# Designing a minibinder against a putative PepSY-like beta-lactamase inhibitor

The target is a putative PepSY-like beta-lactamase inhibitor from Flavobacteriaceae.

Target sequence: MDKVPEAEDVLWTVENNIYQVDYFLSAKHTSSYFDEQGQWLETETEIAVDELPHKVLQTLRTKMGEYEILDIELVATRAGKILYEVDLEKDGKTYDILFDQEGKILRKKI

Starting binder sequence: EEPLSREELVARLARLVERYPDEPDASALYELAVLSPSGFEASDDGNRGLAMMTMFLERLVERLAERQ

Backbone model:
Amino acid sequence: MDKVPEAEDVLWTVENNIYQVDYFLSAKHTSSYFDEQGQWLETETEIAVDELPHKVLQTLRTKMGEYEILDIELVATRAGKILYEVDLEKDGKTYDILFDQEGKILRKKI
Amino acid sequence: EEPLSREELVARLARLVERYPDEPDASALYELAVLSPSGFEASDDGNRGLAMMTMFLERLVERLAERQ
Repeated sequence: MDKVPEAEDVLWTVENNIYQVDYFLSAKHTSSYFDEQGQWLETETEIAVDELPHKVLQTLRTKMGEYEILDIELVATRAGKILYEVDLEKDGKTYDILFDQEGKILRKKI
Repeated sequence: EEPLSREELVARLARLVERYPDEPDASALYELAVLSPSGFEASDDGNRGLAMMTMFLERLVERLAERQ
């Protein structure tokens, strides 16, 4: 009998009327966000590089091949979009790159 | 108001998800409720989580009733 994975280290926090729950599933971090009316806003899930869409991985390899990947999150938004946030490092600097499912870069933050 | 147990939350949210399959609030709360963390019911953080989930469920039910 397979069981539902057990969440570990569940923590609820509230900031600026946004309720955030953080937990780990099989050592991978997840954050879910709700407003004060209980409306779900988004969920961010840590994922491995081999879980990225092929097109996102292709963009990383072709445009950012010299960068080290520090962290990858799948972002599910209330609007129904699935996005990918990738933290990269090069020469001591960290970059936060947001991709859509087709590998298009939507945002770059340094 | 008295927090529901995890089992009660799962049962009520499962019915909401079945009745309102396109409702993202019900689906998100249901997924949280089906998680079974150690200490979720036996710690201060677990008890607070059940109270928050109960409050969100009540507000969700109220919103769904107003739409009818």

All structures and binding changes described here come from computational prediction, not from experiment.

## 1. L32V

Binder Leu32, in helix 2, lies against target Trp12, Val21, Tyr23 and Phe34. With valine in its place, predicted binding is improved, and this candidate becomes the working design.

Val32 keeps only target Val21 and Tyr23, but binder Glu31 gains a hydrogen bond and packing with target Tyr23, and binder Ser36 reaches target Val10. A shorter side chain that is still hydrophobic may let its neighbors settle closer to the target's strands.

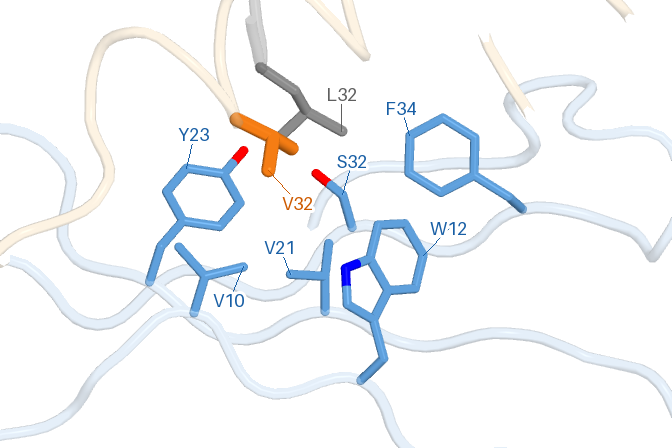
L32V with the old side chain in gray, the new one in orange, and target residues including Trp12, Val21, Tyr23 and Phe34 in blue. Each close-up shows one of several predicted models, with close polar atoms joined by dashes; some don't hold up in repeat predictions, and the text doesn't count them.

## 2. A28D

This swap puts aspartate at binder Ala28, a helix 2 residue resting on target Phe34 and Trp40. The calculation strongly disfavors it, and Ala28 stays.

No reliable bound arrangement emerges. The likely problem is that a carboxylate pressed against aromatic rings gives up water without gaining a partner for its charge.

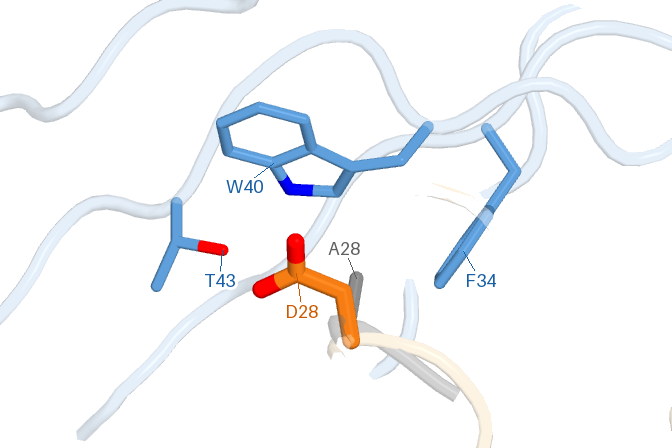
A28D with target Phe34, Trp40 and Thr43.

## 3. E31R and E41D

Binder Glu31, in helix 2, touches and hydrogen-bonds to target Tyr23, while binder Glu41, in helix 3, sits near the like charge of target Asp9. Swapping them for arginine and aspartate leaves predicted binding essentially unchanged, and neither is kept.

Arg31 still leans on target Tyr23, without the hydrogen bond, and Asp41 has no lasting contact. Either both changes matter little or their effects cancel.

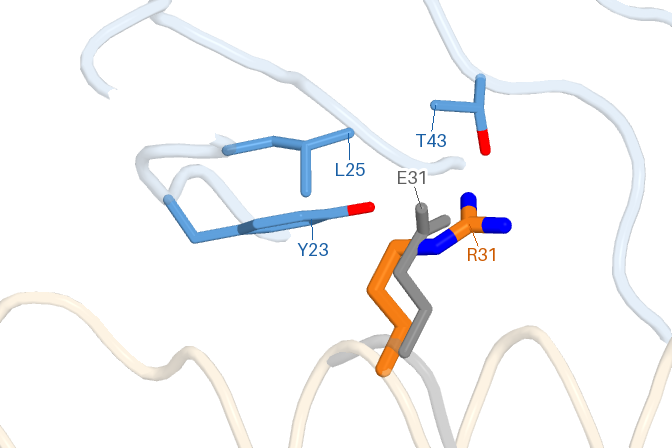
E31R with target Tyr23, Leu25 and Thr43.

## 4. R63E

Binder Arg63, in helix 4, hydrogen-bonds to the backbone of target Gln37 and touches target Gln39. Reversing its charge with glutamate makes no clear difference to predicted binding, so the working design keeps arginine.

Glu63 does not engage the target. Binder Val32 picks up target Trp12, while binder Glu31 and Ser36 lose target Tyr23 and Val10, respectively. The lost hydrogen bonds appear dispensable, perhaps because water can replace them.

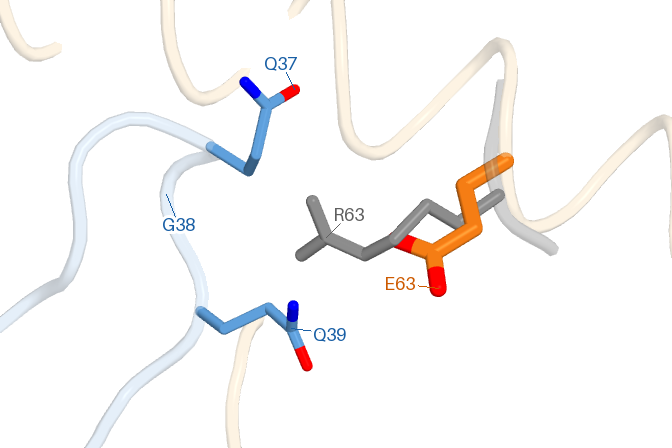
R63E with target Gln37, Gly38 and Gln39.

## 5. L29F

Phenylalanine replaces binder Leu29, which meets target Phe34 from helix 2. The swap is predicted to destabilize the complex greatly and is dropped.

Phe29 touches target Trp12 as well as Phe34, but binder Glu31 loses target Tyr23 and binder Asp45 loses target Leu11. The rigid ring may fit poorly in a space suited to leucine's shape. An added contact need not mean a better fit.

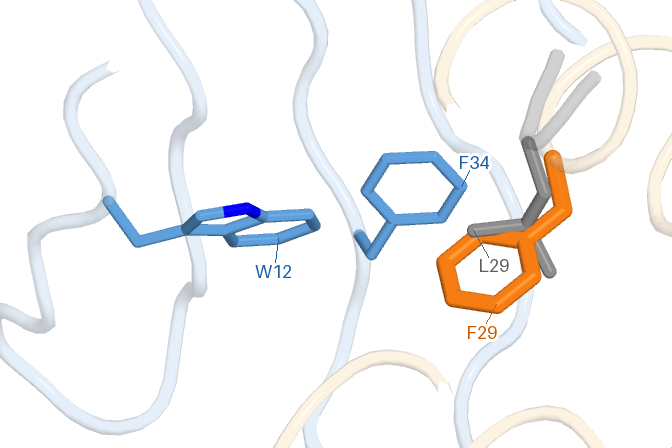
L29F with target Trp12 and Phe34.

## 6. D45F

Binder Asp45, in helix 4, touches target Leu11 and here becomes phenylalanine. The calculation neither favors nor disfavors this candidate, and Asp45 is retained.

Phe45 also touches target Leu11, but the binder shifts on the target, and its Ser36 leaves target Val10. Any benefit from pairing hydrophobic side chains may be offset by that movement.

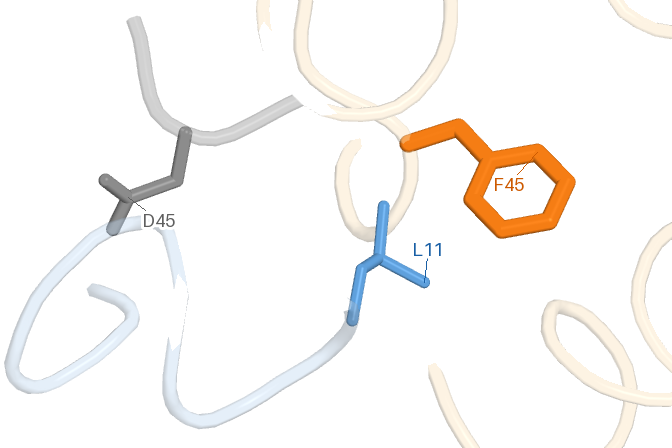
D45F with target Leu11, the old binder superimposed on the new pose.

## 7. D45S and R63Y

Serine replaces binder Asp45, beside target Leu11, and tyrosine replaces binder Arg63, which contacts the target's Gln37 backbone and Gln39. Predicted binding is sharply reduced, and both swaps are discarded.

The binder can no longer be placed with confidence, so contacts offer no explanation. Each position has tolerated a different swap, and the loss could come from either new residue or their combination.

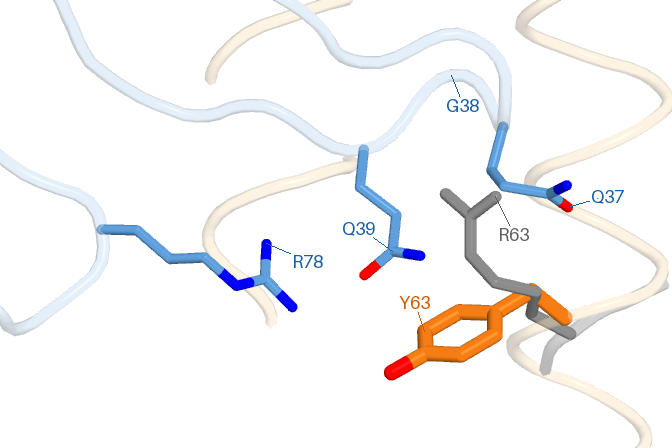
R63Y with target Gln37, Gly38, Gln39 and Arg78.

## 8. V32T and E41D

Binder Val32, against target Val21 and Tyr23, becomes threonine, and binder Glu41, near target Asp9, becomes aspartate. The pair is disfavored by the calculation and is not carried forward.

Thr32 holds only target Val21, and Asp41 has no stable partner. Binder Glu31 and Asp45 also lose target Tyr23 and Leu11. Threonine resembles valine in shape, so its hydroxyl in a hydrophobic patch is a plausible cause, though this candidate alone cannot separate the swaps.

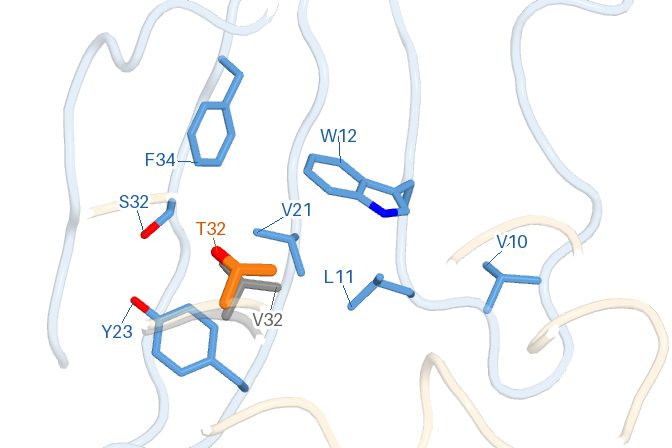
V32T with target residues including Trp12, Val21, Tyr23 and Phe34.

## 9. E41D

Here the only swap shortens binder Glu41, near target Asp9, to aspartate. Predicted binding is about the same, and Glu41 stays.

Asp41 makes no persistent contact, and binder Asp45 loses target Leu11. Since E41D is neutral alone, V32T is the likelier cause of the loss in candidate 8.

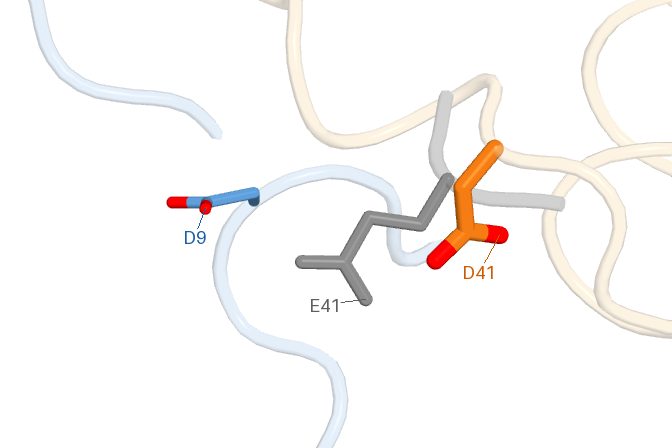
E41D with target Asp9.

## 10. S36N

Binder Ser36, a loop residue touching target Val10, is swapped for asparagine. The complex is predicted to be about as stable as before, so the working design stands.

Asn36 meets target Leu11 and Tyr23 instead, and binder Phe40 gains a contact with Leu11 as binder Asp45 loses one. This region seems able to trade contacts without net benefit.

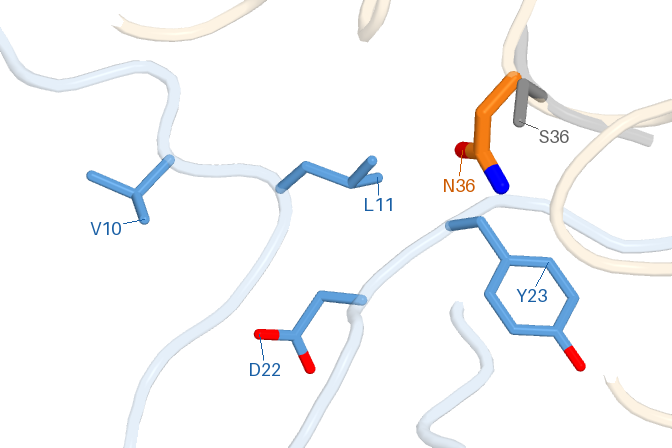
S36N with target Val10, Leu11, Asp22 and Tyr23.

## 11. E31D and M53Y

Aspartate replaces binder Glu31, the hydrogen-bond partner of target Tyr23, and tyrosine replaces binder Met53, which lies on target Trp12 from helix 4. Together they reduce predicted binding, and neither is adopted.

Asp31 falls out of steady contact, probably for lack of reach. Tyr53 still touches target Trp12, while binder Phe56 loses target Gln37. Candidate 4 loses the Glu31 contacts without evident cost, which casts suspicion on the bulkier Tyr53, but neither swap is isolated.

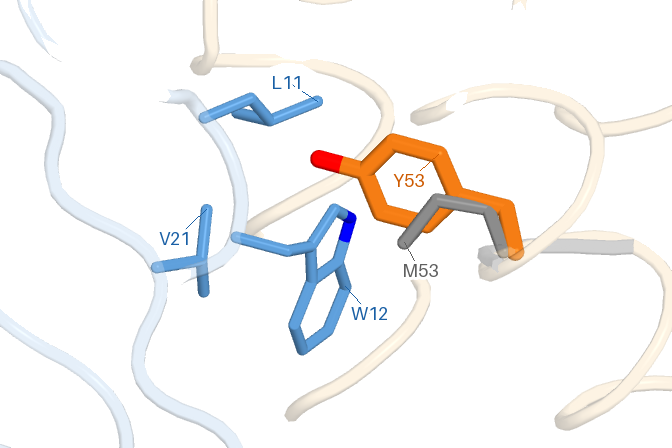
M53Y with target Leu11, Trp12 and Val21.

## 12. E31R and P37V

This candidate combines arginine at binder Glu31, beside target Tyr23, with valine at binder Pro37, a loop residue with no regular target contact. It is predicted to destabilize the complex and is set aside.

Arg31 only grazes target Leu25, and Val37 finds no partner. Binder Asp45 and Phe56 lose target Leu11 and Gln37. Because E31R is tolerated in candidate 3, valine may be altering the loop while offering nothing in return, although a joint effect remains possible.

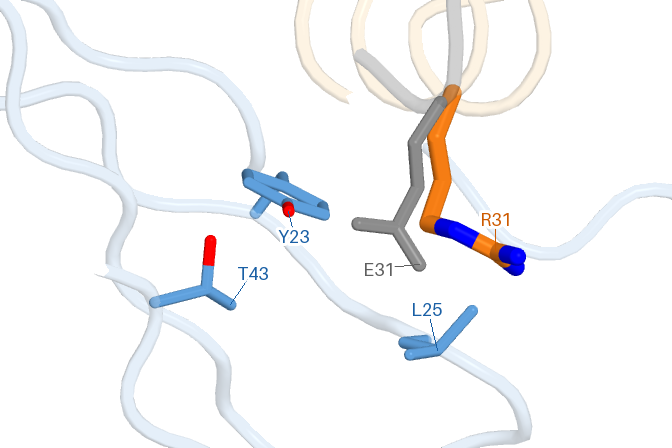
E31R with target Tyr23, Leu25 and Thr43.

## 13. E41A

Alanine removes the negative charge of binder Glu41 from the vicinity of target Asp9. Predicted binding is effectively unchanged, and the swap is not kept.

Ala41 has no lasting contact with the target. As neither shortening nor removing the acid helps, the repulsion is probably weak, perhaps screened by solvent.

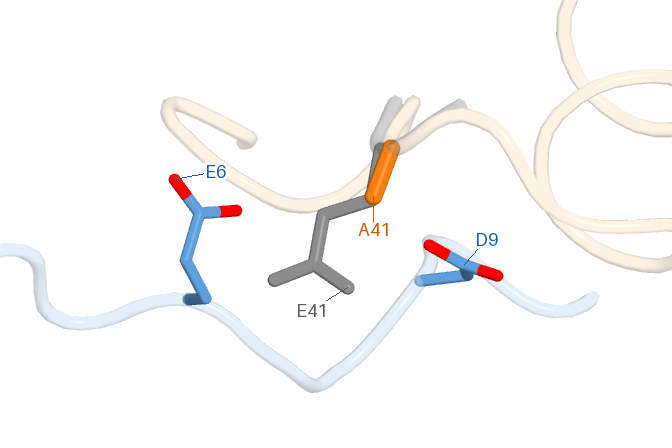
E41A with target Glu6 and Asp9.

## 14. P37R

Binder Pro37, which has no consistent target partner, now becomes arginine. The calculation favors this swap, and it joins L32V in the working design.

Arg37 reaches target Ala7. Binder Val32 gains target Trp12, binder Glu31 moves from target Tyr23 to Leu25, and binder Leu35 leaves Leu25. The gain may reflect arginine's reach and a resettling of helix 2. A positive charge could also suit this acidic stretch of the target, though no salt bridge appears.

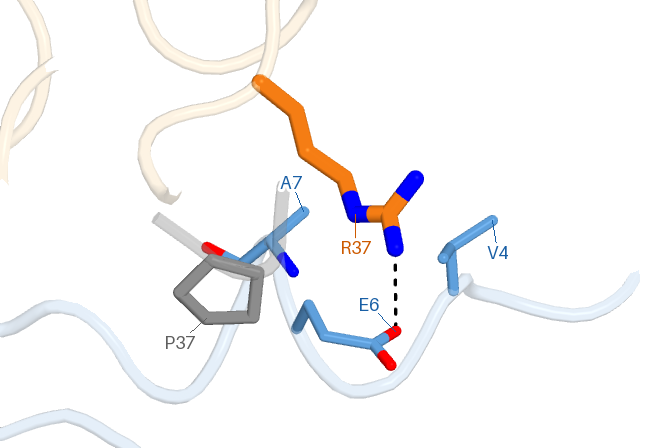
P37R with target Val4, Glu6 and Ala7, the old binder superimposed on the new pose.

## 15. F56N

Binder Phe56, in helix 4, sits among target Trp12, Tyr19, Phe34, Glu36 and Gly38. With asparagine there, predicted binding is greatly reduced, so phenylalanine stays.

The calculation finds no dependable placement for the binder. A small polar amide probably cannot fill the aromatic pocket that the ring occupies.

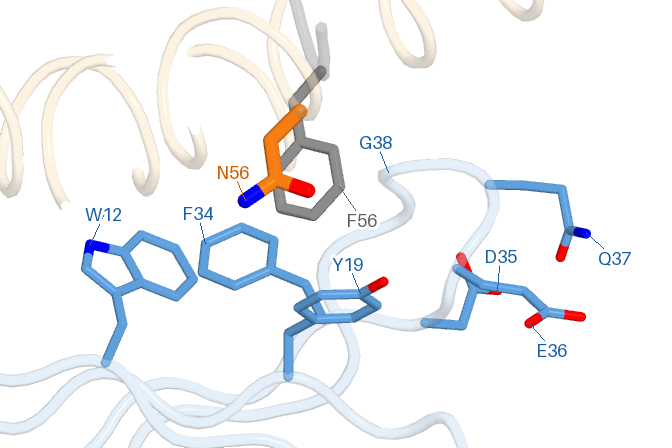
F56N with target residues including Trp12, Tyr19, Phe34 and Gly38.

## 16. A28V and L35A

In helix 2, binder Ala28, on target Phe34 and Trp40, grows to valine, while binder Leu35, now on target Tyr23, shrinks to alanine. The pair is predicted to stabilize the complex, and both enter the working design.

Each position keeps its partners, and binder Arg63 gains a hydrogen bond to the target's Gly38 backbone and packing against its Gln39. Valine may cover the aromatic surface more fully while alanine lets the helix sit closer, but the credit cannot be divided.

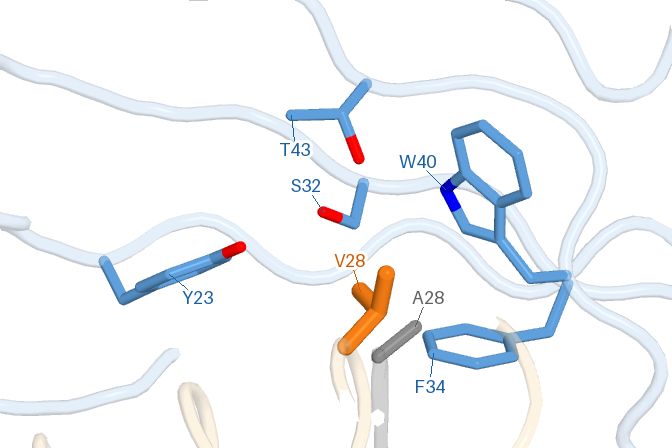
A28V with target residues including Tyr23, Phe34 and Trp40.

## 17. L29I and E31W

Isoleucine replaces binder Leu29, now against target Trp12 and Phe34, and tryptophan replaces binder Glu31, which touches target Leu25. The candidate is heavily disfavored by the calculation, and the working design is retained.

Ile29 keeps the same partners, and Trp31 merely brushes target Leu25. Binder Ser36 gains target Val10, but binder Val32 and Phe56 lose target Trp12 and Gln37. Isoleucine's branching near the backbone or tryptophan's bulk could disturb how helix 2 sits, and the two effects are not separated.

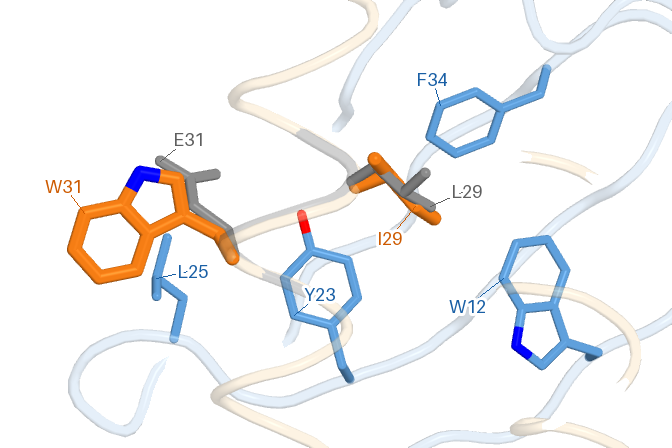
L29I and E31W with target Trp12, Tyr23, Leu25 and Phe34.

## The resulting design

The best design overall is candidate 16, carrying A28V, L32V, L35A and P37R. Its predicted binding is greatly improved over the start, and its interface is modelled with confidence.

Final binder sequence: EEPLSREELVARLARLVERYPDEPDASVLYEVAVASRSGFEASDDGNRGLAMMTMFLERLVERLAERQ

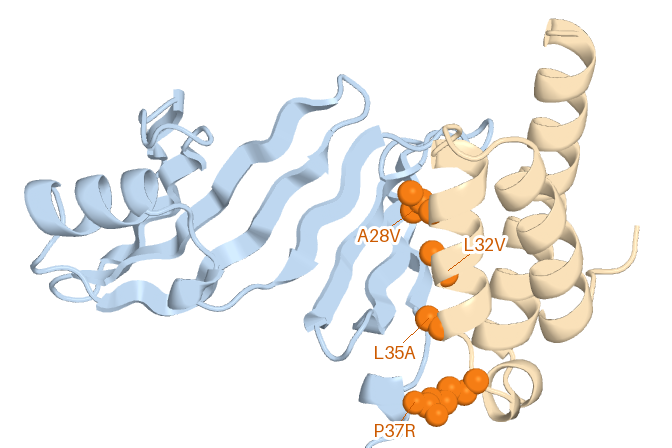
The whole final complex, with the target in pale blue, the binder in pale orange and side chains that differ from the start as orange spheres.

## What this target wants from a binder

The predictions favor closely fitted hydrophobic side chains over the target's Trp12, Tyr19, Val21, Tyr23, Phe34 and Trp40. Binder helix 2 supplies Pro24, Leu29 and the compact Val32, with Val28 and Ala35 favored as a pair. Helix 4 supplies Met52, Met53 and the apparent aromatic anchor, Phe56.

Around this core, binder Asp25 forms a salt bridge with target Arg78 and a hydrogen bond to the target's Trp40 backbone. Binder Arg59 and Arg63 bond to the target backbone from Glu36 to Gly38, though of these polar residues only Arg63 is varied. Arginine is favored at binder position 37, even though it has no steady contact in the final model. Single swaps at binder positions 36, 41, 45 and 63 make little predicted difference.

The predictions argue against an acid at binder position 28, an aromatic ring at 29, a small polar residue at 56 and, probably, a hydroxyl at 32. Across this aromatic surface, they favor nonpolar side chains of matching shape over simply adding bulk.